# A nanobody against thioredoxin

Thioredoxin is a small protein known for its redox-active pair of cysteines. The site considered here combines a methionine-rich helix and loop with the region around those cysteines.

Target sequence: MEIKILGVGCPKCERVEENVKKVIDDIGIHAEVEKVTDIVDMMKYGVMMTPALVVNNETKCQGRVPSIEEIKGWFQI

Starting nanobody (VHH): EVQLVESGGGLVQAGGSLRLFCAASGFTLRGLLVAWLRQAPGKRREWVAYIDIDDRPYYADSVRDRFTISRDNAKNTVSLQMNSLKPEDTAIYFCVAETPAGDDEENRGGVQFHWGQGTQVTVSS

Predicted complex (target, then binder):
Amino acid sequence: MEIKILGVGCPKCERVEENVKKVIDDIGIHAEVEKVTDIVDMMKYGVMMTPALVVNNETKCQGRVPSIEEIKGWFQI
Amino acid sequence: EVQLVESGGGLVQAGGSLRLFCAASGFTLRGLLVAWLRQAPGKRREWVAYIDIDDRPYYADSVRDRFTISRDNAKNTVSLQMNSLKPEDTAIYFCVAETPAGDDEENRGGVQFHWGQGTQVTVSS
Repeated sequence: MEIKILGVGCPKCERVEENVKKVIDDIGIHAEVEKVTDIVDMMKYGVMMTPALVVNNETKCQGRVPSIEEIKGWFQI
Repeated sequence: EVQLVESGGGLVQAGGSLRLFCAASGFTLRGLLVAWLRQAPGKRREWVAYIDIDDRPYYADSVRDRFTISRDNAKNTVSLQMNSLKPEDTAIYFCVAETPAGDDEENRGGVQFHWGQGTQVTVSS
């Protein structure tokens, strides 16, 4: 499972990372988590607003902090 | 009402030149980071060039010395001059402008991207 967190240094960006890590710990999965912080690298994903959460190359959420339950659903557990 | 519109794409022979334009309406490009990205069929989107808030240009290695990005504040446009075009330059070219997401505490440090619809560049051999 490939997880990318798009954003840099913003409170929402940090909360997304915290929520993702908590879900991974709660359900005990192995996932590759990468933070994408370079502005032009973020543009490659076609994102319109930070933060964004990309799971297996599909943008699941952008411009907001998803809940623990939403993230669990996107991880299909 | 806020729009970016790309223009200047087309079909050109290898070794030829094209000039792309990115025009903004509803907001001003002055002082914004503006980028050109491209996407070839079956490939991921890649950055091509950008001009930063201080008007400094940056280029991907694959286009350096062949492409020139510039800003025209009077026309509210950013352009990309493409010289010595190669078949591998064939792609849809997108203009993207970056703005702050907001100035409140929750959005501090966040960014918003404004995308154009893209313009097709096709380079035949």

All structures and effects on binding described here come from computation rather than experiment. Numbering is sequential along each chain, with no antibody scheme applied.

Initially, the nanobody's CDR3 loop touches target Lys12, Arg15 and much of the stretch from Ile39 to Thr50, while CDR1, CDR2 and the framework meet target Val40, Met43 and their neighbors. All mutations are in the nanobody, and each mutant is compared with the parent sequence, the best design so far.

## CDR3 and the target's helices

Glutamate 98 to glutamine, together with glutamate 106 to aspartate, leaves the ranking about level. Gln98 still rests against target Ile39. The shorter Asp106 stays on target Lys12 but loses the salt bridge to Arg15, suggesting that this ion pair contributes little.

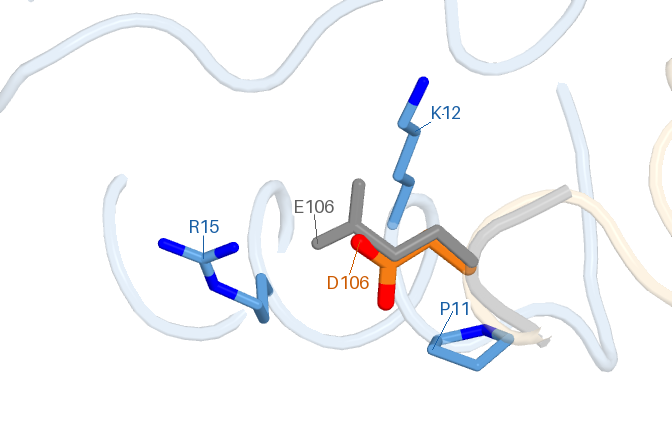
Glutamate 106 to aspartate, with the old side chain gray, the new one orange, and target Pro11, Lys12 and Arg15 blue. In every panel, a dashed line is a polar contact in that particular model; a bond that most other predictions lack is treated as absent in the text.

Valine 96 to tyrosine brings a large predicted loss. Val96, at the base of CDR3, lies against target Met43, where a bulky ring probably lacks room. The mutant cannot be placed reliably on the target.

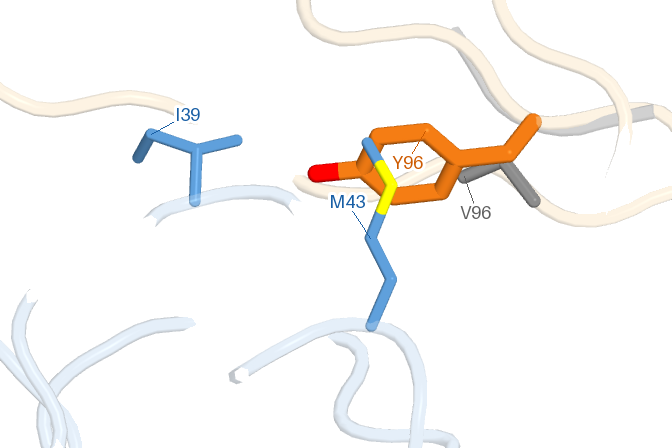
Valine 96 to tyrosine, overlaid on the parent's pose, with target Ile39 and Met43.

Asparagine 107 to tyrosine with phenylalanine 113 to arginine ranks far worse. In the parent, Asn107 hydrogen-bonds to target Lys12, and Phe113 nestles among target Ile39, Met42, Met43, Val47 and Met48. A charge would plausibly be costly in that nonpolar pocket, but no dependable complex emerges, and either mutation could be responsible.

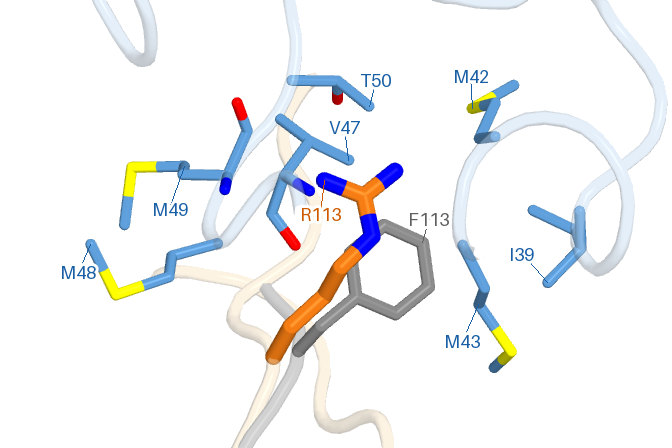
Phenylalanine 113 to arginine, overlaid on the parent's pose, with target Ile39, Met42, Met43 and Val47 to Thr50.

Phenylalanine 113 to glycine underperforms severely in silico, and its binding geometry is uncertain. Glycine could in principle keep the backbone hydrogen bond to target Met48, so the loss probably reflects an emptied pocket or a floppier loop.

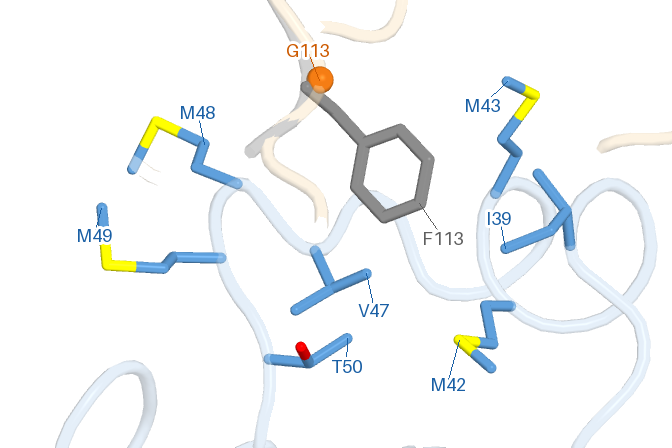
Phenylalanine 113 to glycine, overlaid on the parent's pose, with target Ile39, Met42, Met43 and Val47 to Thr50.

## CDR3 along the cysteine and methionine loops

Glutamate 105 to tyrosine has little predicted effect. Glu105 only grazes target Pro11, whereas the tyrosine lies against it. Aromatic rings often pair well with proline, but an added contact need not improve a design.

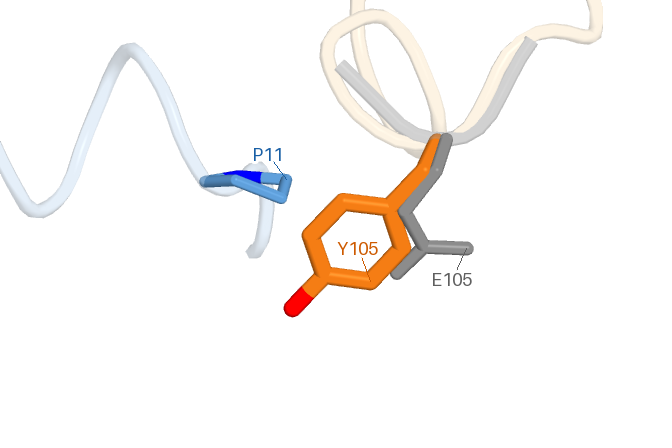
Glutamate 105 to tyrosine beside target Pro11.

Glutamine 112 to tyrosine ranks alongside the parent sequence. Both side chains lean on target Met49, which seems to accept either an amide or a ring as its neighbor. Nanobody Val111 loses touch with target Ile39, at no evident net cost.

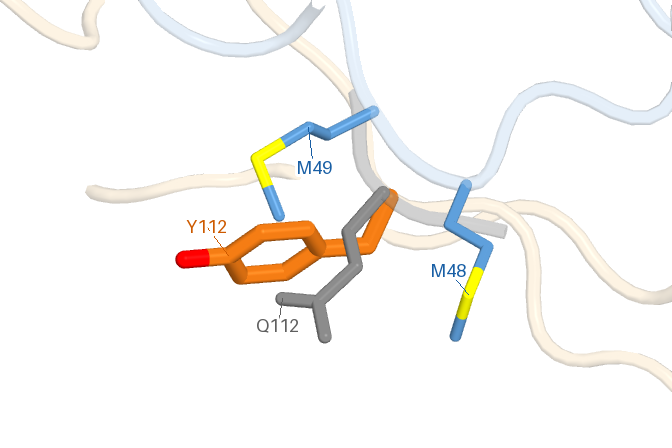
Glutamine 112 to tyrosine with target Met48 and Met49.

For valine 111 to isoleucine with phenylalanine 113 to tyrosine, the predicted effect is negative. The parent's Val111 touches target Ile39 and Thr50, but the mutant's contacts cannot be assigned reliably. A hydroxyl may suit the nonpolar pocket poorly, or isoleucine may fit awkwardly; this pair cannot distinguish the two.

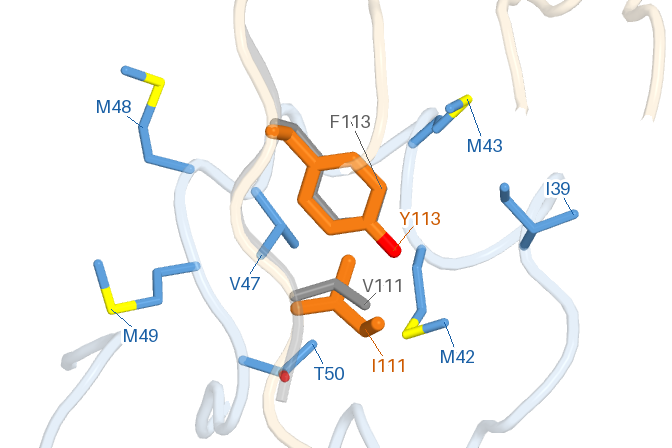
Valine 111 to isoleucine and phenylalanine 113 to tyrosine, with target Ile39, Met42, Met43 and Val47 to Thr50.

Glutamate 98 to methionine with glycine 109 to valine is about neutral in silico. Met98 keeps the contact with target Ile39, and Val109 settles on target Cys10, where glycine only brushed Val8 and Cys10. Nanobody Asn107 loses its hydrogen bond to target Lys12, which may offset any benefit.

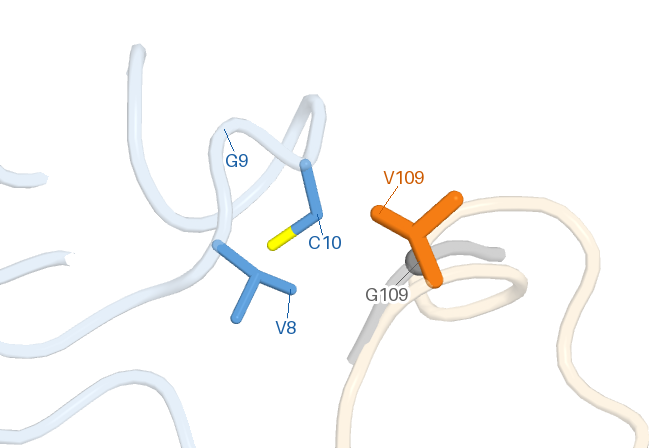
Glycine 109 to valine with target Val8, Gly9 and Cys10.

Valine 111 to leucine yields a predicted gain and enters the parent sequence. Leu111 no longer packs against target Thr50, but keeps both backbone hydrogen bonds to it and still touches target Ile39. Leucine branches farther from the backbone and may meet that isoleucine more comfortably. Nanobody Glu106 also gains a salt bridge to target Lys12.

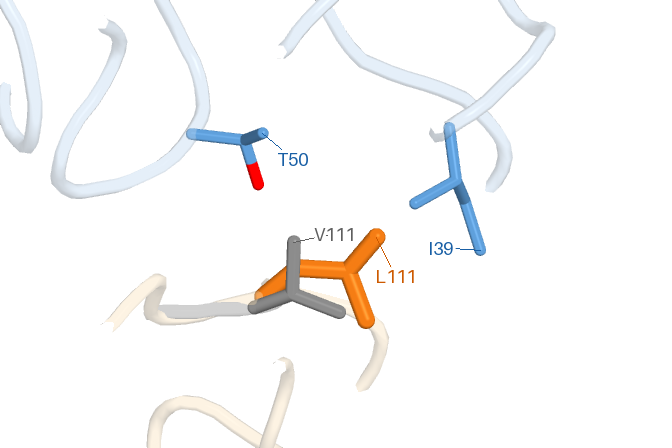
Valine 111 to leucine with target Ile39 and Thr50.

Glycine 110 to alanine hardly moves the ranking. Both residues merely skim target Cys10 and Thr50, so the methyl group appears to fit without adding much.

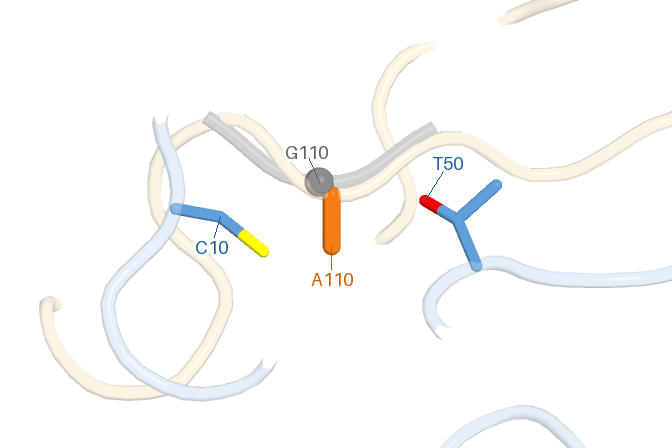
Glycine 110 to alanine with target Cys10 and Thr50.

## CDR2, CDR1 and the flanks of CDR3

Tyrosine 58 to histidine outperforms the parent sequence in silico and is carried forward with Leu111. Neither residue at this CDR2 position makes a lasting contact with the target, so the contacts do not explain the gain.

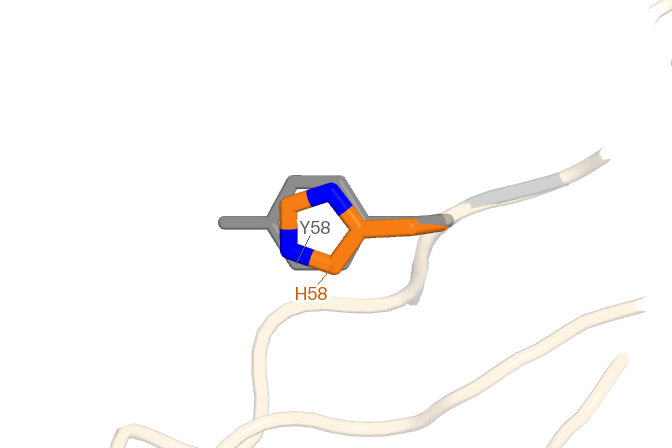
Tyrosine 58 to histidine, with no target residue near enough to draw.

With leucine 33 to isoleucine and phenylalanine 113 to methionine, the nanobody is predicted to bind far more weakly. Both original residues touch target Ile39, Leu33 doing so from CDR1, and the mutant has no trustworthy placement. Flexible methionine may fill the pocket less well than a flat ring, although the altered branching at position 33 could also matter.

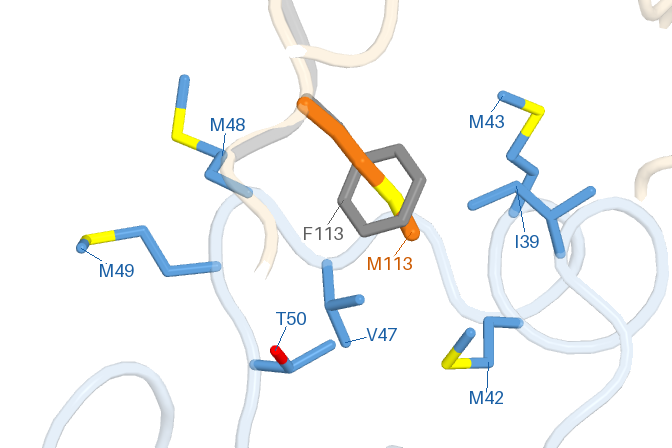
Phenylalanine 113 to methionine with target Ile39, Met42, Met43 and Val47 to Thr50.

Glutamate 106 to aspartate, now alone, ranks about the same. Either acid lies against target Lys12, so side-chain length seems unimportant here. Nanobody Arg108 loses its present contact with target Pro11 without apparent penalty.

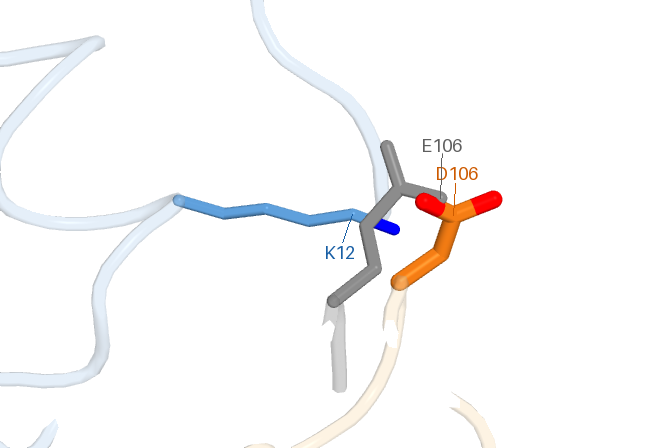
Glutamate 106 to aspartate beside target Lys12.

Valine 96 to alanine ranks worse. Alanine still reaches target Met43 but presumably covers less of it. Nanobody Arg45 loses a hydrogen bond to the backbone of target Lys44, and nanobody Arg108 leaves target Pro11, although Glu106 regains its salt bridge to target Arg15. Taken with the tyrosine mutant, this suggests a space sized for valine.

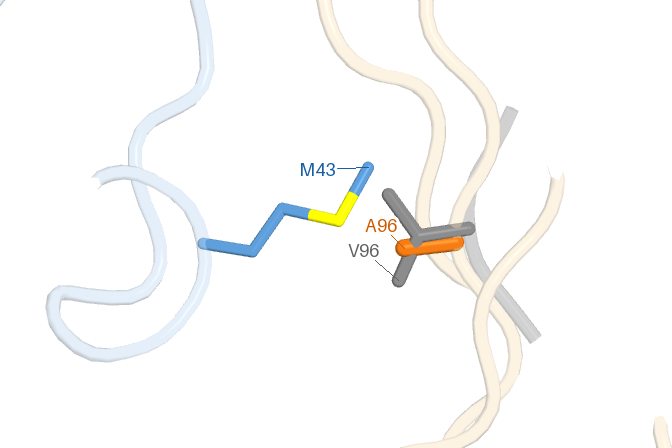
Valine 96 to alanine beside target Met43.

The predicted effect of phenylalanine 113 to glutamate is strongly negative. No reliable structure results, but the likely cause is the exchange of a well-packed ring for a carboxylate, which would have to shed water to sit among the target's nonpolar side chains.

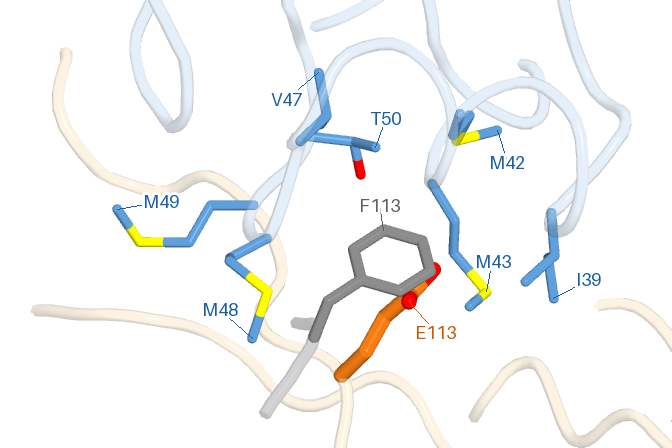
Phenylalanine 113 to glutamate with target Ile39, Met42, Met43 and Val47 to Thr50.

## Around target Ile39, Pro11 and Met49

Glutamate 98 to valine with glycine 110 to alanine ranks better, and both mutations join the parent sequence. Val98 keeps the contact with target Ile39, while Ala110 only skims target Cys10 and Thr50. Nanobody Phe113 now also reaches target Thr50, and nanobody Leu33 leaves target Ile39. Because Ala110 alone was neutral in an earlier parent, Val98 is the likelier contributor. Its compact, nonpolar shape may matter more than removal of the charge, since the mutants carrying glutamine or methionine here gained nothing.

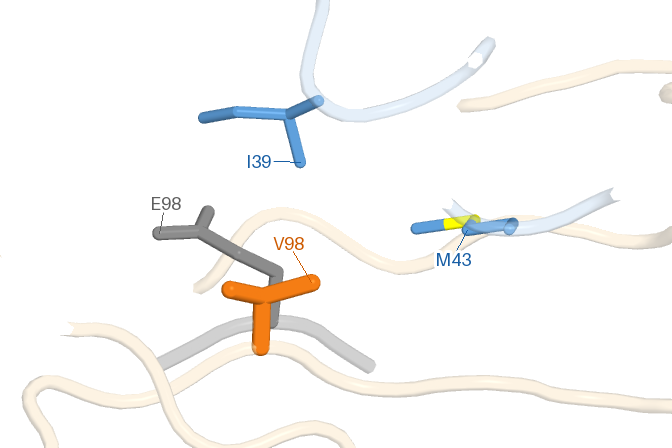
Glutamate 98 to valine with target Ile39 and Met43.

Arginine 108 to lysine makes no appreciable predicted difference. Arginine rests on target Pro11, whereas lysine only brushes target Gly9, Cys10 and Pro11, so close packing at this edge appears dispensable.

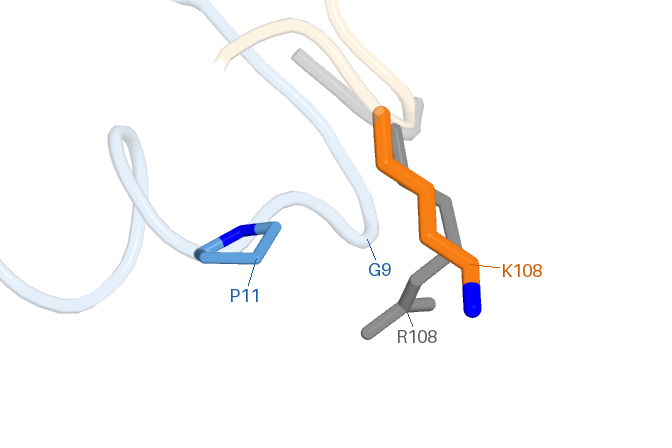
Arginine 108 to lysine with target Gly9 and Pro11.

Glutamate 105 to threonine roughly matches the parent sequence in silico. Both residues make only glancing contact with target Pro11. As with tyrosine, neither charge nor size seems to count for much here.

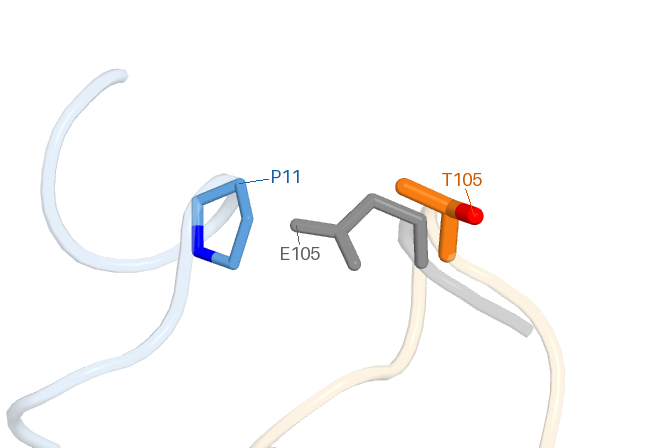
Glutamate 105 to threonine beside target Pro11.

Glutamine 112 to tyrosine, repeated in the current parent, gives neither a clear predicted gain nor a loss. The contact with target Met49 persists, and the ring seems to offer nothing beyond what glutamine provides.

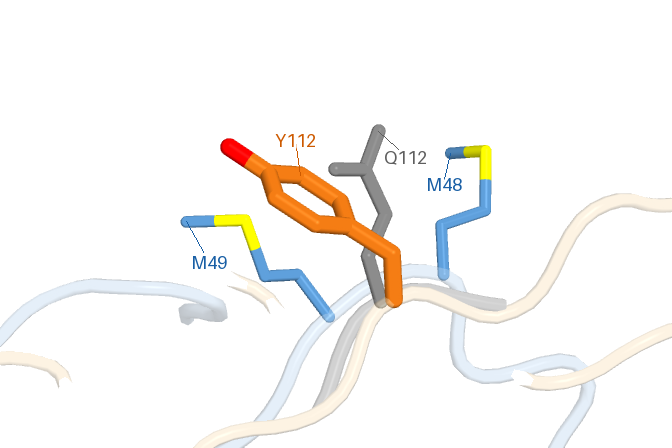
Glutamine 112 to tyrosine with target Met48 and Met49.

## The interface as a whole

The best design combines tyrosine 58 to histidine, glutamate 98 to valine, glycine 110 to alanine and valine 111 to leucine. It ranks far better than the start, and its interface is predicted with confidence.

Final nanobody: EVQLVESGGGLVQAGGSLRLFCAASGFTLRGLLVAWLRQAPGKRREWVAYIDIDDRPHYADSVRDRFTISRDNAKNTVSLQMNSLKPEDTAIYFCVAVTPAGDDEENRGALQFHWGQGTQVTVSS

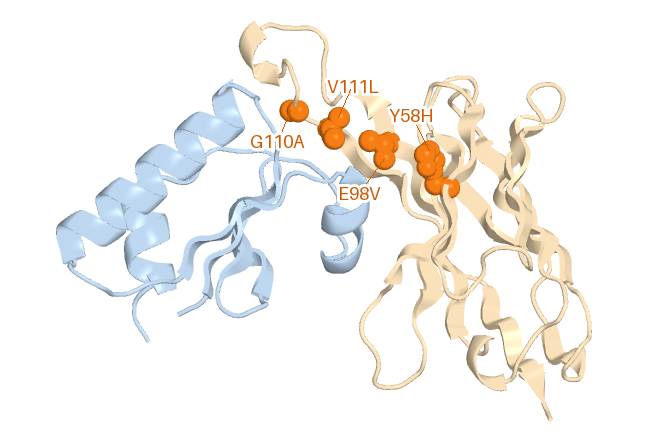
The final complex, with the target pale blue, the nanobody pale orange and the side chains that differ from the start as orange spheres.

The predictions favor a closely fitted nonpolar surface over target Ile39, Val40 and Met43. On the nanobody, that means phenylalanine in the pocket at 113, valine at 96 against target Met43, and aliphatic Val98 and Leu111 against target Ile39. Nanobody Ala35, Leu37, Trp47, Tyr50 and Trp115, never varied here, extend this surface, while the backbones of residues 111 and 113 hydrogen-bond to target Thr50 and Met48. Histidine is favored over tyrosine at 58, for reasons that remain unclear.

Nanobody positions 105, 106, 108 to 110 and 112 tolerate the substitutions tried, with no clear benefit of their own. The predictions argue against making Val96 smaller or much larger, and against replacing Phe113, since every mutant lacking it ranks below its parent.